Student: Which surface of the target does this binder cover?

Tutor: A mostly helical face of the putative prophage protein Ps3 from Oscillatoriales, along with some adjoining loop residues. The binder is a nanobody. Every structure and binding change we discuss is a computational prediction, and none is an observation.

Student: Here is the target: MKSALDVARYFLCRVDREAGDTISGLKLQKLVYYAQAWSLVFRSQPLFDRDIEAWVSGPIVRDVWDQYKAYKYSDIPAPDNFEEEFDEDEIEVLEEVWNAYGELSAKHLAELTQSETPWLNARQGLEPAETSTKIISREDMKSCYAPLVEA

And here is the starting nanobody: EVQVVESGGGLVQPGGSLRLSCAASGFTSGYLLVGMGWYRQAPGNQHERVAIIAKFGKTKYPDSVKGRFTISRDNAKNTGYLQMNSLKSEDTAVYYCATYLVDVYGQPYEYWGQGTQVTVSS

This is the structural model for those sequences.
Amino acid sequence: MKSALDVARYFLCRVDREAGDTISGLKLQKLVYYAQAWSLVFRSQPLFDRDIEAWVSGPIVRDVWDQYKAYKYSDIPAPDNFEEEFDEDEIEVLEEVWNAYGELSAKHLAELTQSETPWLNARQGLEPAETSTKIISREDMKSCYAPLVEA
Amino acid sequence: EVQVVESGGGLVQPGGSLRLSCAASGFTSGYLLVGMGWYRQAPGNQHERVAIIAKFGKTKYPDSVKGRFTISRDNAKNTGYLQMNSLKSEDTAVYYCATYLVDVYGQPYEYWGQGTQVTVSS
């Protein structure tokens, strides 16, 4: 079983730092979220066994937040060591997510997640700026994107 | 832009087999590849979907080809295949590969190849 941190580290290593690209914690969280959502759609299995919370800024995985919160809005560097081996199907999901979302800004990604039913449903009944740790439903993630893959 | 190229068509006797290939390339950022399909069109007819495969293995076939045709994918090469067995004269048509994408806003896209001729004749 992979961890949410393993998924996060995959994306941190994927950033093309020689080209000058960077990645903030907000962007990292959204990529981790979309990796989980599309794994549920494509594979009917999660990539990691952690809940995703519906924070004001969009979906957040607590483990990833705890690990990288000290960077605030700054670039998060590639990890010193990364040895996790994803299988072929997992890598395909991670690469599809990177290719689809990886060039979008953190702000754009946050706005996308805030317009989609998984986050909106978990925020139902909350004021816009109200803090919350309510869990985003895996069924909602699957339903939100599943019509796009079923012909 | 996205390009789709079919190959493997030809002339085959009834009862024979053919394997069609579909190579897709030119995918840009901002899209997810969600599946592939095969369609066919005989003269005077509309397109008929003969197989569809979701990104991770769900397949669907109409009754006219079920049990005889098998769609598959090689994700590493962005290549799809249609194995056609127990071919009948009714299977004579131009066969098209289509790829299905969605953008990050949920908008669907289809890209089609130019087609490959399959002729089943004694």

How are the mutants compared?

Tutor: Each is set against the template, meaning the best design so far. Residues are numbered sequentially along each chain, with no antibody numbering scheme, and every swap is in the binder.

Student: After V34G, does the binder attach better than before?

Tutor: No, it is predicted to attach less well. In the template, V34 in CDR1 rests against the target's F42 and V149. Glycine has no side chain to fill that hydrophobic space, which may explain the decline, though the mutant cannot be placed reliably on the target.

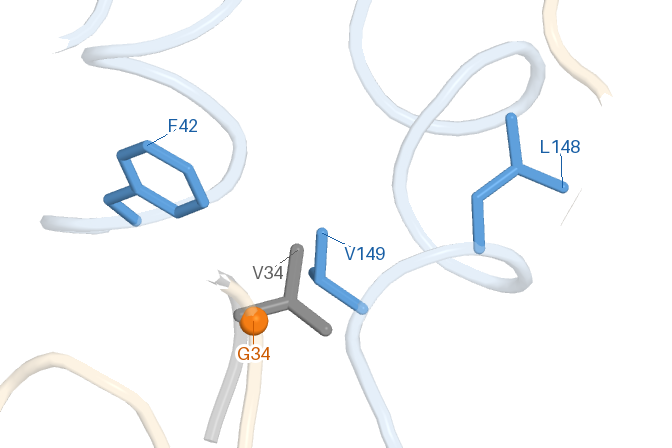
V34G near target F42, L148 and V149, with the old side chain in gray, the new one in orange and target residues in blue. Each close-up shows one of several predicted models, with close polar atoms joined by dashes; the text goes by what most predictions agree on, which may be fewer bonds.

Student: Is V102M bad news for binding?

Tutor: No, the prediction is neutral. This CDR3 valine touches the target's L148, while methionine lies against its W38 instead. One hydrophobic contact seems to replace another, so the template keeps valine.

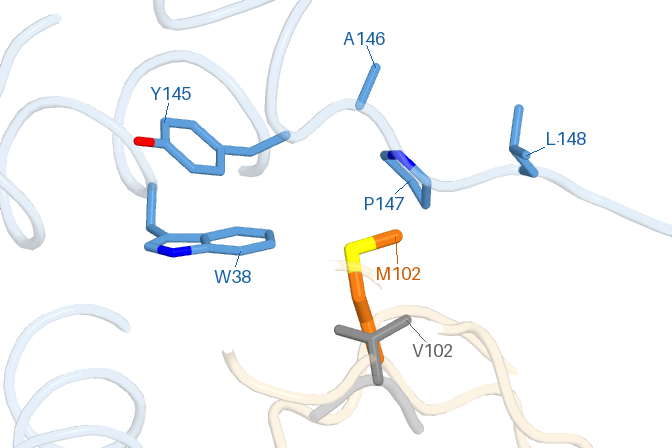
V102M with target W38, Y145 and L148.

Student: If the binder carried G106L, would binding get stronger?

Tutor: Yes, it is predicted to get much stronger. Glycine at this CDR3 position only grazes the target's L148, whereas leucine settles against W38, Y145 and L148. It probably buries an aromatic and aliphatic patch that glycine leaves uncovered. This mutant becomes the template.

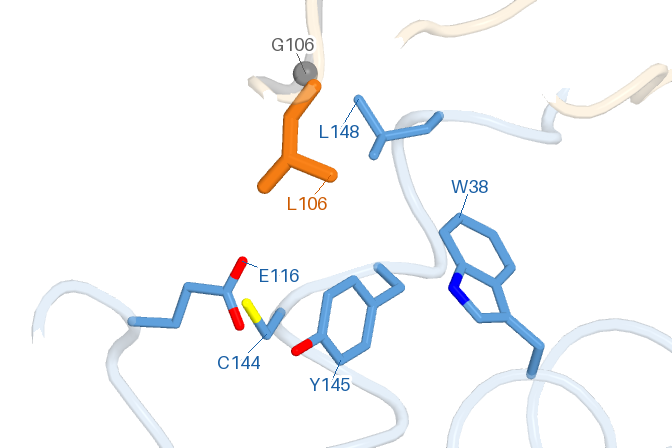
G106L with target W38, Y145 and L148.

Student: How does Y31I stack up against the template?

Tutor: Behind it in predicted binding. The CDR1 tyrosine brushes the target's E96, N99 and A100, and isoleucine brushes only E96 and A100. The neighboring binder residue L32 also loses its contact with target Y101. Perhaps tyrosine helps shape the loop despite touching so little itself. It stays.

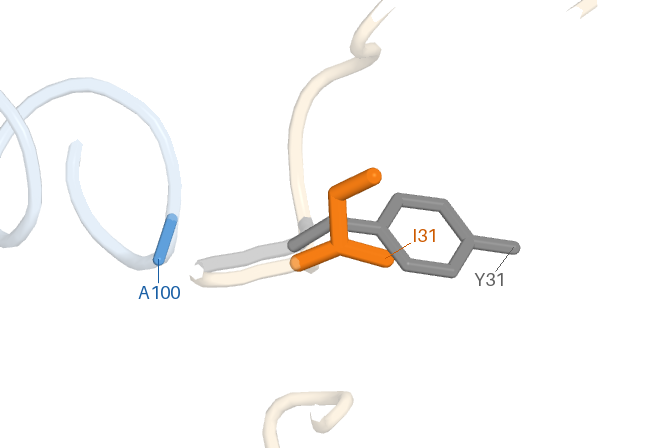
Y31I beside target A100.

Student: What would you anticipate from L32W together with F56K?

Tutor: A large decline in computed binding. L32 in CDR1 nestles among the target's W38, F42, E96, A100 and Y101, while F56 in CDR2 lies against its F42, R43, D89, E92 and V93. The mutant has no dependable bound structure. Tryptophan may be too bulky, and lysine may be a poor substitute for a flat ring, but their effects cannot be separated. Neither is kept.

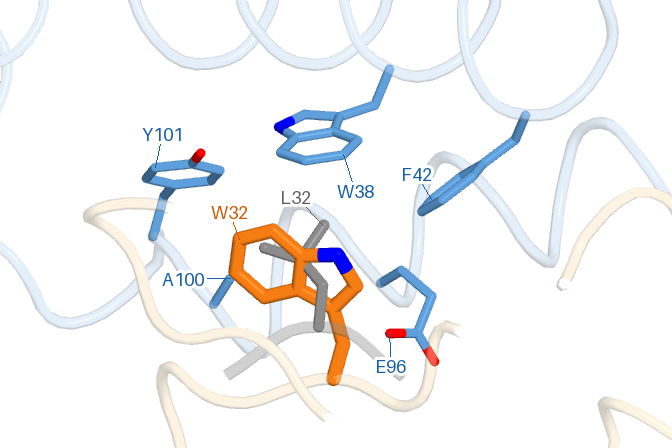
L32W, laid onto the earlier design's pose, among target W38, F42, E96, A100 and Y101.

Student: Could L33A weaken the interaction?

Tutor: Unlikely; modelled binding stays similar. This CDR1 residue hydrogen-bonds to target E96 through its backbone, which alanine does equally well. The leucine side chain appears to add little, and the template is unchanged.

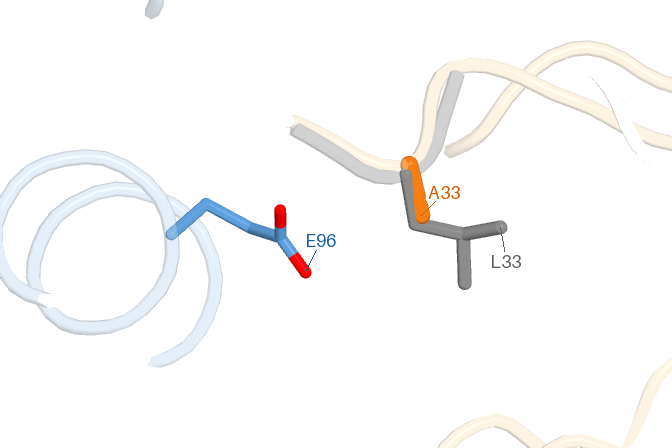
L33A beside target E96.

Student: Does the binder attach better after S29G?

Tutor: No, it is expected to attach about as before. Serine in CDR1 touches target E103 and hydrogen-bonds to it, while glycine merely skims target N99. That bond seems to be worth little, perhaps because water can replace it. Serine remains.

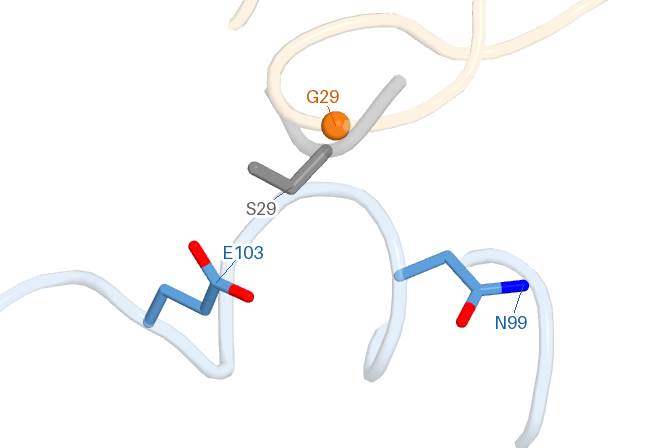
S29G near target N99 and E103.

Student: Is L32A with I52L bad news?

Tutor: Yes, predicted binding suffers badly, and no trustworthy bound arrangement emerges. Alanine is probably too short to fill L32's place among the target's W38, F42 and Y101. I52 in CDR2 only grazes target A151. That makes L32A the likelier cause, although this pair alone cannot settle it. Both swaps are dropped.

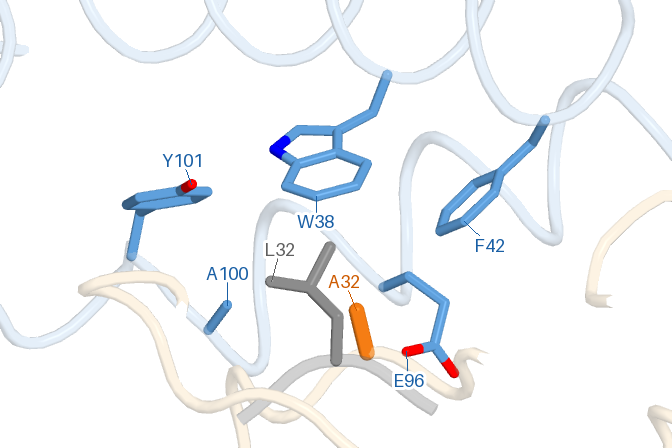
L32A, laid onto the earlier design's pose, among target W38, F42, E96, A100 and Y101.

Student: With I52L alone, would binding get stronger?

Tutor: No, it is predicted to stay about the same. The faint contact with target A151 fades at no apparent cost, and the template keeps isoleucine. Since this swap is harmless alone, the previous mutant's decline most likely comes from L32A.

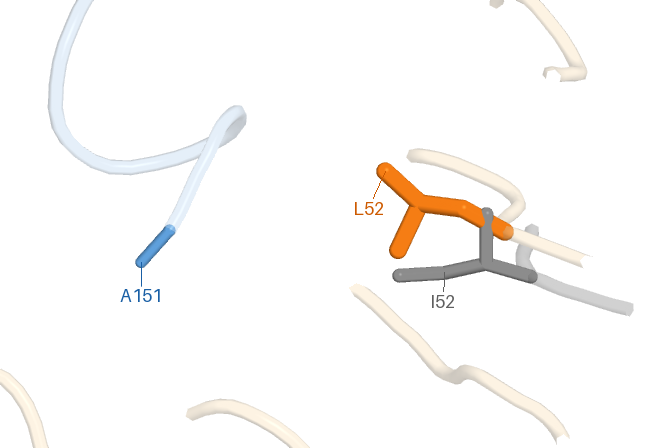
I52L near target A151.

Student: Where does L33R stand against the template?

Tutor: Ahead of it in modelled binding. Arginine retains the backbone hydrogen bond to target E96, and its side chain now lies along that glutamate and forms a salt bridge with it. A long, positive side chain seems to exploit an acidic surface that neither leucine nor alanine can use. Binder G30 loses a backbone hydrogen bond with target A100, but this mutant still becomes the template.

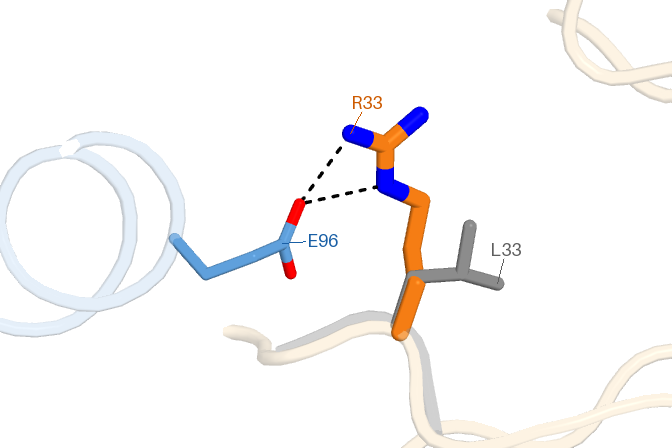
L33R beside target E96.

Student: What outcome would you expect from T28H with L32F?

Tutor: A steep drop in predicted binding. T28 in CDR1 makes a backbone hydrogen bond to target N99, which histidine hardly touches. Phenylalanine keeps all of L32's partners and adds target V97, yet binder R33 no longer nestles against target E96, and binder V102 loses a contact with target W38. The larger ring may push its neighbors out of place, though T28H could share the blame. The template stands.

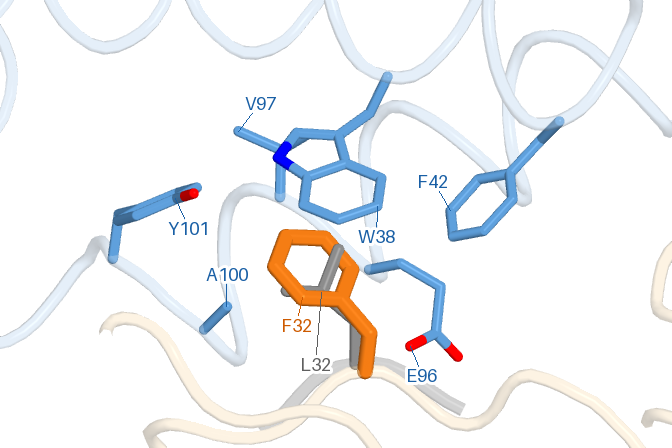
L32F among target W38, F42, E96, V97, A100 and Y101.

Student: Could G35N with P108L weaken the interaction?

Tutor: Unlikely; the pair is predicted to strengthen it. Neither G35 in CDR1 nor P108 in CDR3 has a lasting contact with the target. Asparagine leans on target V149 and hydrogen-bonds to its backbone, while leucine just reaches target L148. Elsewhere, binder R33 gains a salt bridge with target E92, and binder V102 loses its contact with target W38. The asparagine offers a plausible explanation, but neither swap appears alone, so the credit goes to the pair. Both enter the template.

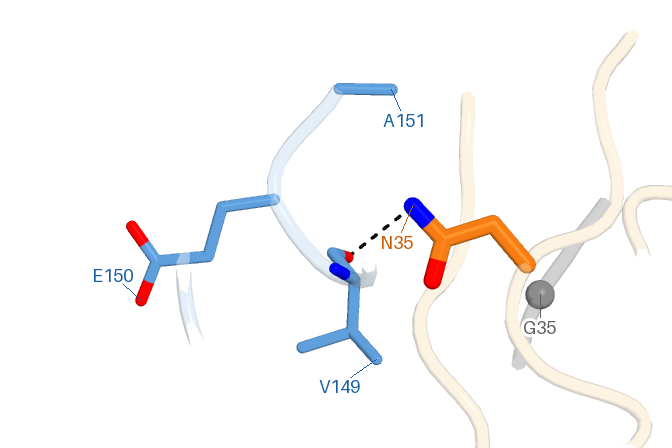
G35N beside target V149, E150 and A151.

Student: After S29I, does the binder hold on better?

Tutor: No, computed binding is much as before. Serine's hydrogen bond to target E103 gives way to isoleucine resting on N99 and E103. Together with the glycine result, this suggests a tolerant position. The template retains serine.

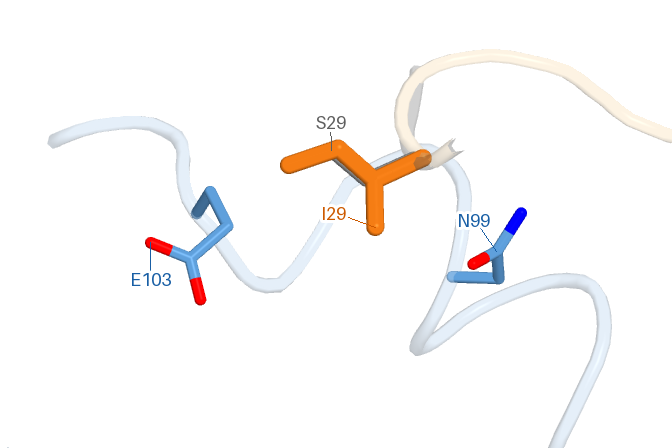
S29I near target N99 and E103.

Student: Does V104L spell trouble for binding?

Tutor: Yes, predicted binding suffers. The binder's V104 in CDR3 fits against the target's A100, Y101, L104 and L112. The incoming leucine loses L112 while keeping the rest. Both side chains are hydrophobic, so shape is the likely issue: valine is shorter and branches closer to the backbone. Valine stays.

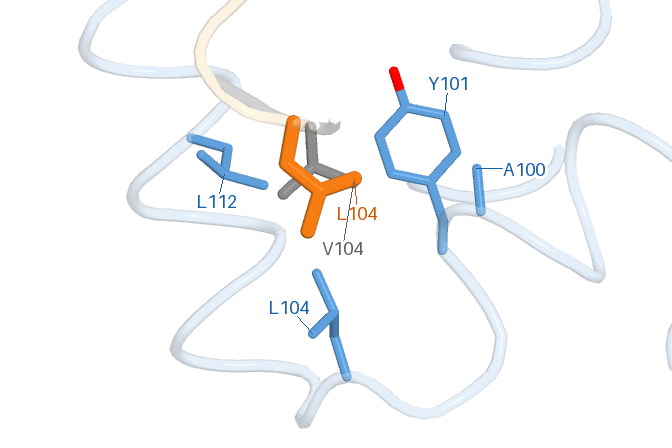
Binder swap V104L among the target's A100, Y101, L104 and L112.

Student: If the binder carried R33Y, would it bind more strongly?

Tutor: No, binding is expected to weaken instead. Tyrosine preserves the backbone hydrogen bond to target E96 but gives up arginine's close fit against it and the salt bridges with E92 and E96. That suggests positive charge matters here more than size. Arginine is kept.

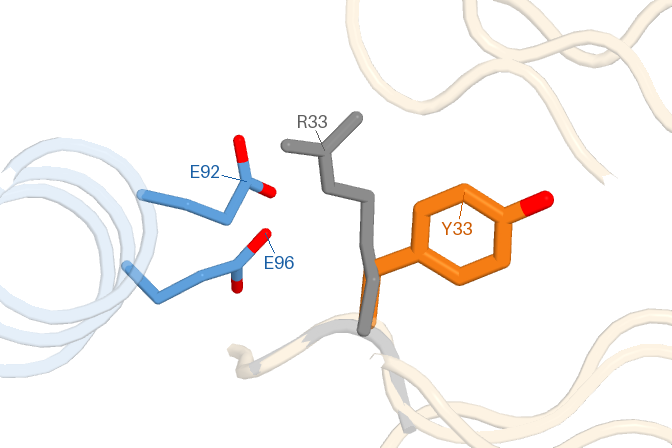
R33Y beside target E92 and E96.

Student: How does F56L compare with the template?

Tutor: It falls behind in predicted binding. Leucine still meets the target's F42, R43, D89 and E92, but it misses V93, which the ring reaches. CDR1 contacts shift too: T28 loses its backbone bond to target N99 and R33 its salt bridge with target E92, while S29 settles against target E103 and G30 regains its backbone bond with target A100. The broader phenylalanine probably fills this site better, and it stays.

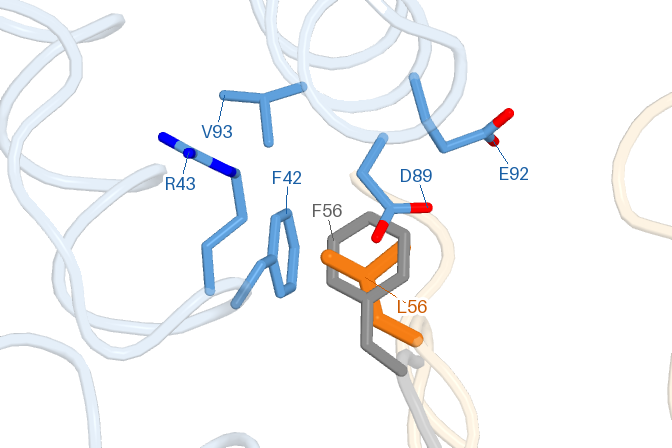
F56L among target F42, R43, D89, E92 and V93.

Student: What would you anticipate from L32T with N35M?

Tutor: A large loss of modelled binding, with no reliable placement on the target. Threonine is smaller and more polar than leucine, so it probably suits the hollow around the target's W38, F42 and Y101 poorly. Methionine lacks the amide with which asparagine can bond to the backbone of target V149. Either or both could be responsible, and neither is carried forward.

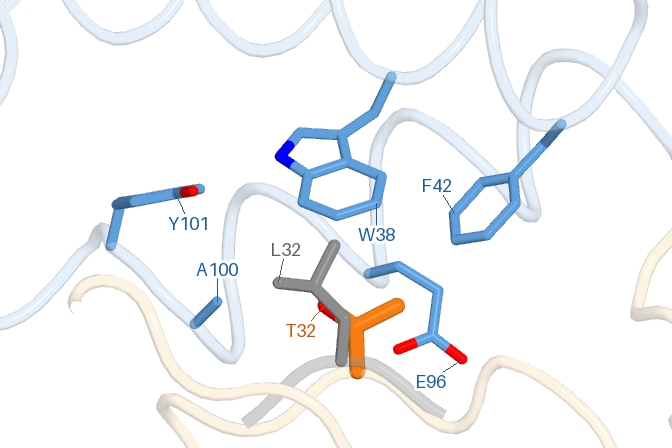
L32T, laid onto the earlier design's pose, among target W38, F42, E96, A100 and Y101.

Student: Which design comes out best overall?

Tutor: The one carrying L33R, G35N, G106L and P108L. Its predicted binding is far better than that of the starting design, and its interface is modelled with confidence. Its sequence is: EVQVVESGGGLVQPGGSLRLSCAASGFTSGYLRVNMGWYRQAPGNQHERVAIIAKFGKTKYPDSVKGRFTISRDNAKNTGYLQMNSLKSEDTAVYYCATYLVDVYLQLYEYWGQGTQVTVSS

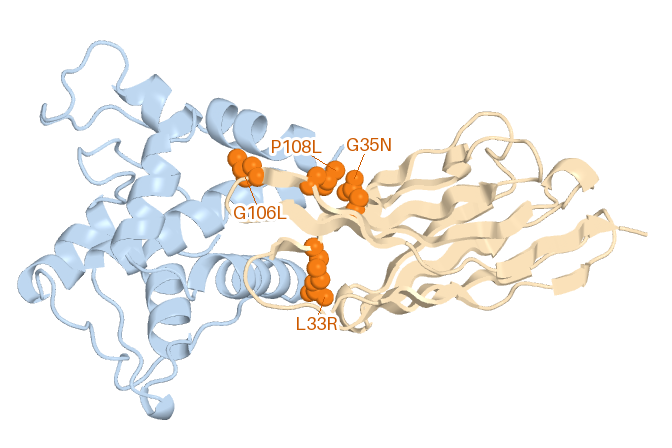
The whole final complex, with the target in pale blue, the binder in pale orange and the side chains that differ from the start as orange spheres.

Student: So what does this target want from a binder?

Tutor: The predictions favor hydrophobic side chains of well-matched size. On the binder, that means leucine at 32 among the target's W38, F42 and Y101, valine at 34 against its F42 and V149, and phenylalanine at 56 reaching its V93. In CDR3, they favor a compact valine at 104 and a leucine at 106 covering the target's Y145 and L148.

They also favor positive charge facing the target's E92 and E96, supplied by arginine at binder position 33. Binder K55 bridges to the same glutamates, though no mutant probes it. Asparagine at 35, bonding to the target's backbone, and leucine at 108 are favored as a pair. Binder positions 29, 52 and 102 accept the swaps discussed without gaining from them.

The predictions argue against glycine at 34 or 106, leucine at 56 or 104, an uncharged residue at 33, and isoleucine in place of Y31. They also call for particular care with L32: every mutant that changes it, whether to something larger or smaller, fares far worse, although each carries another swap as well.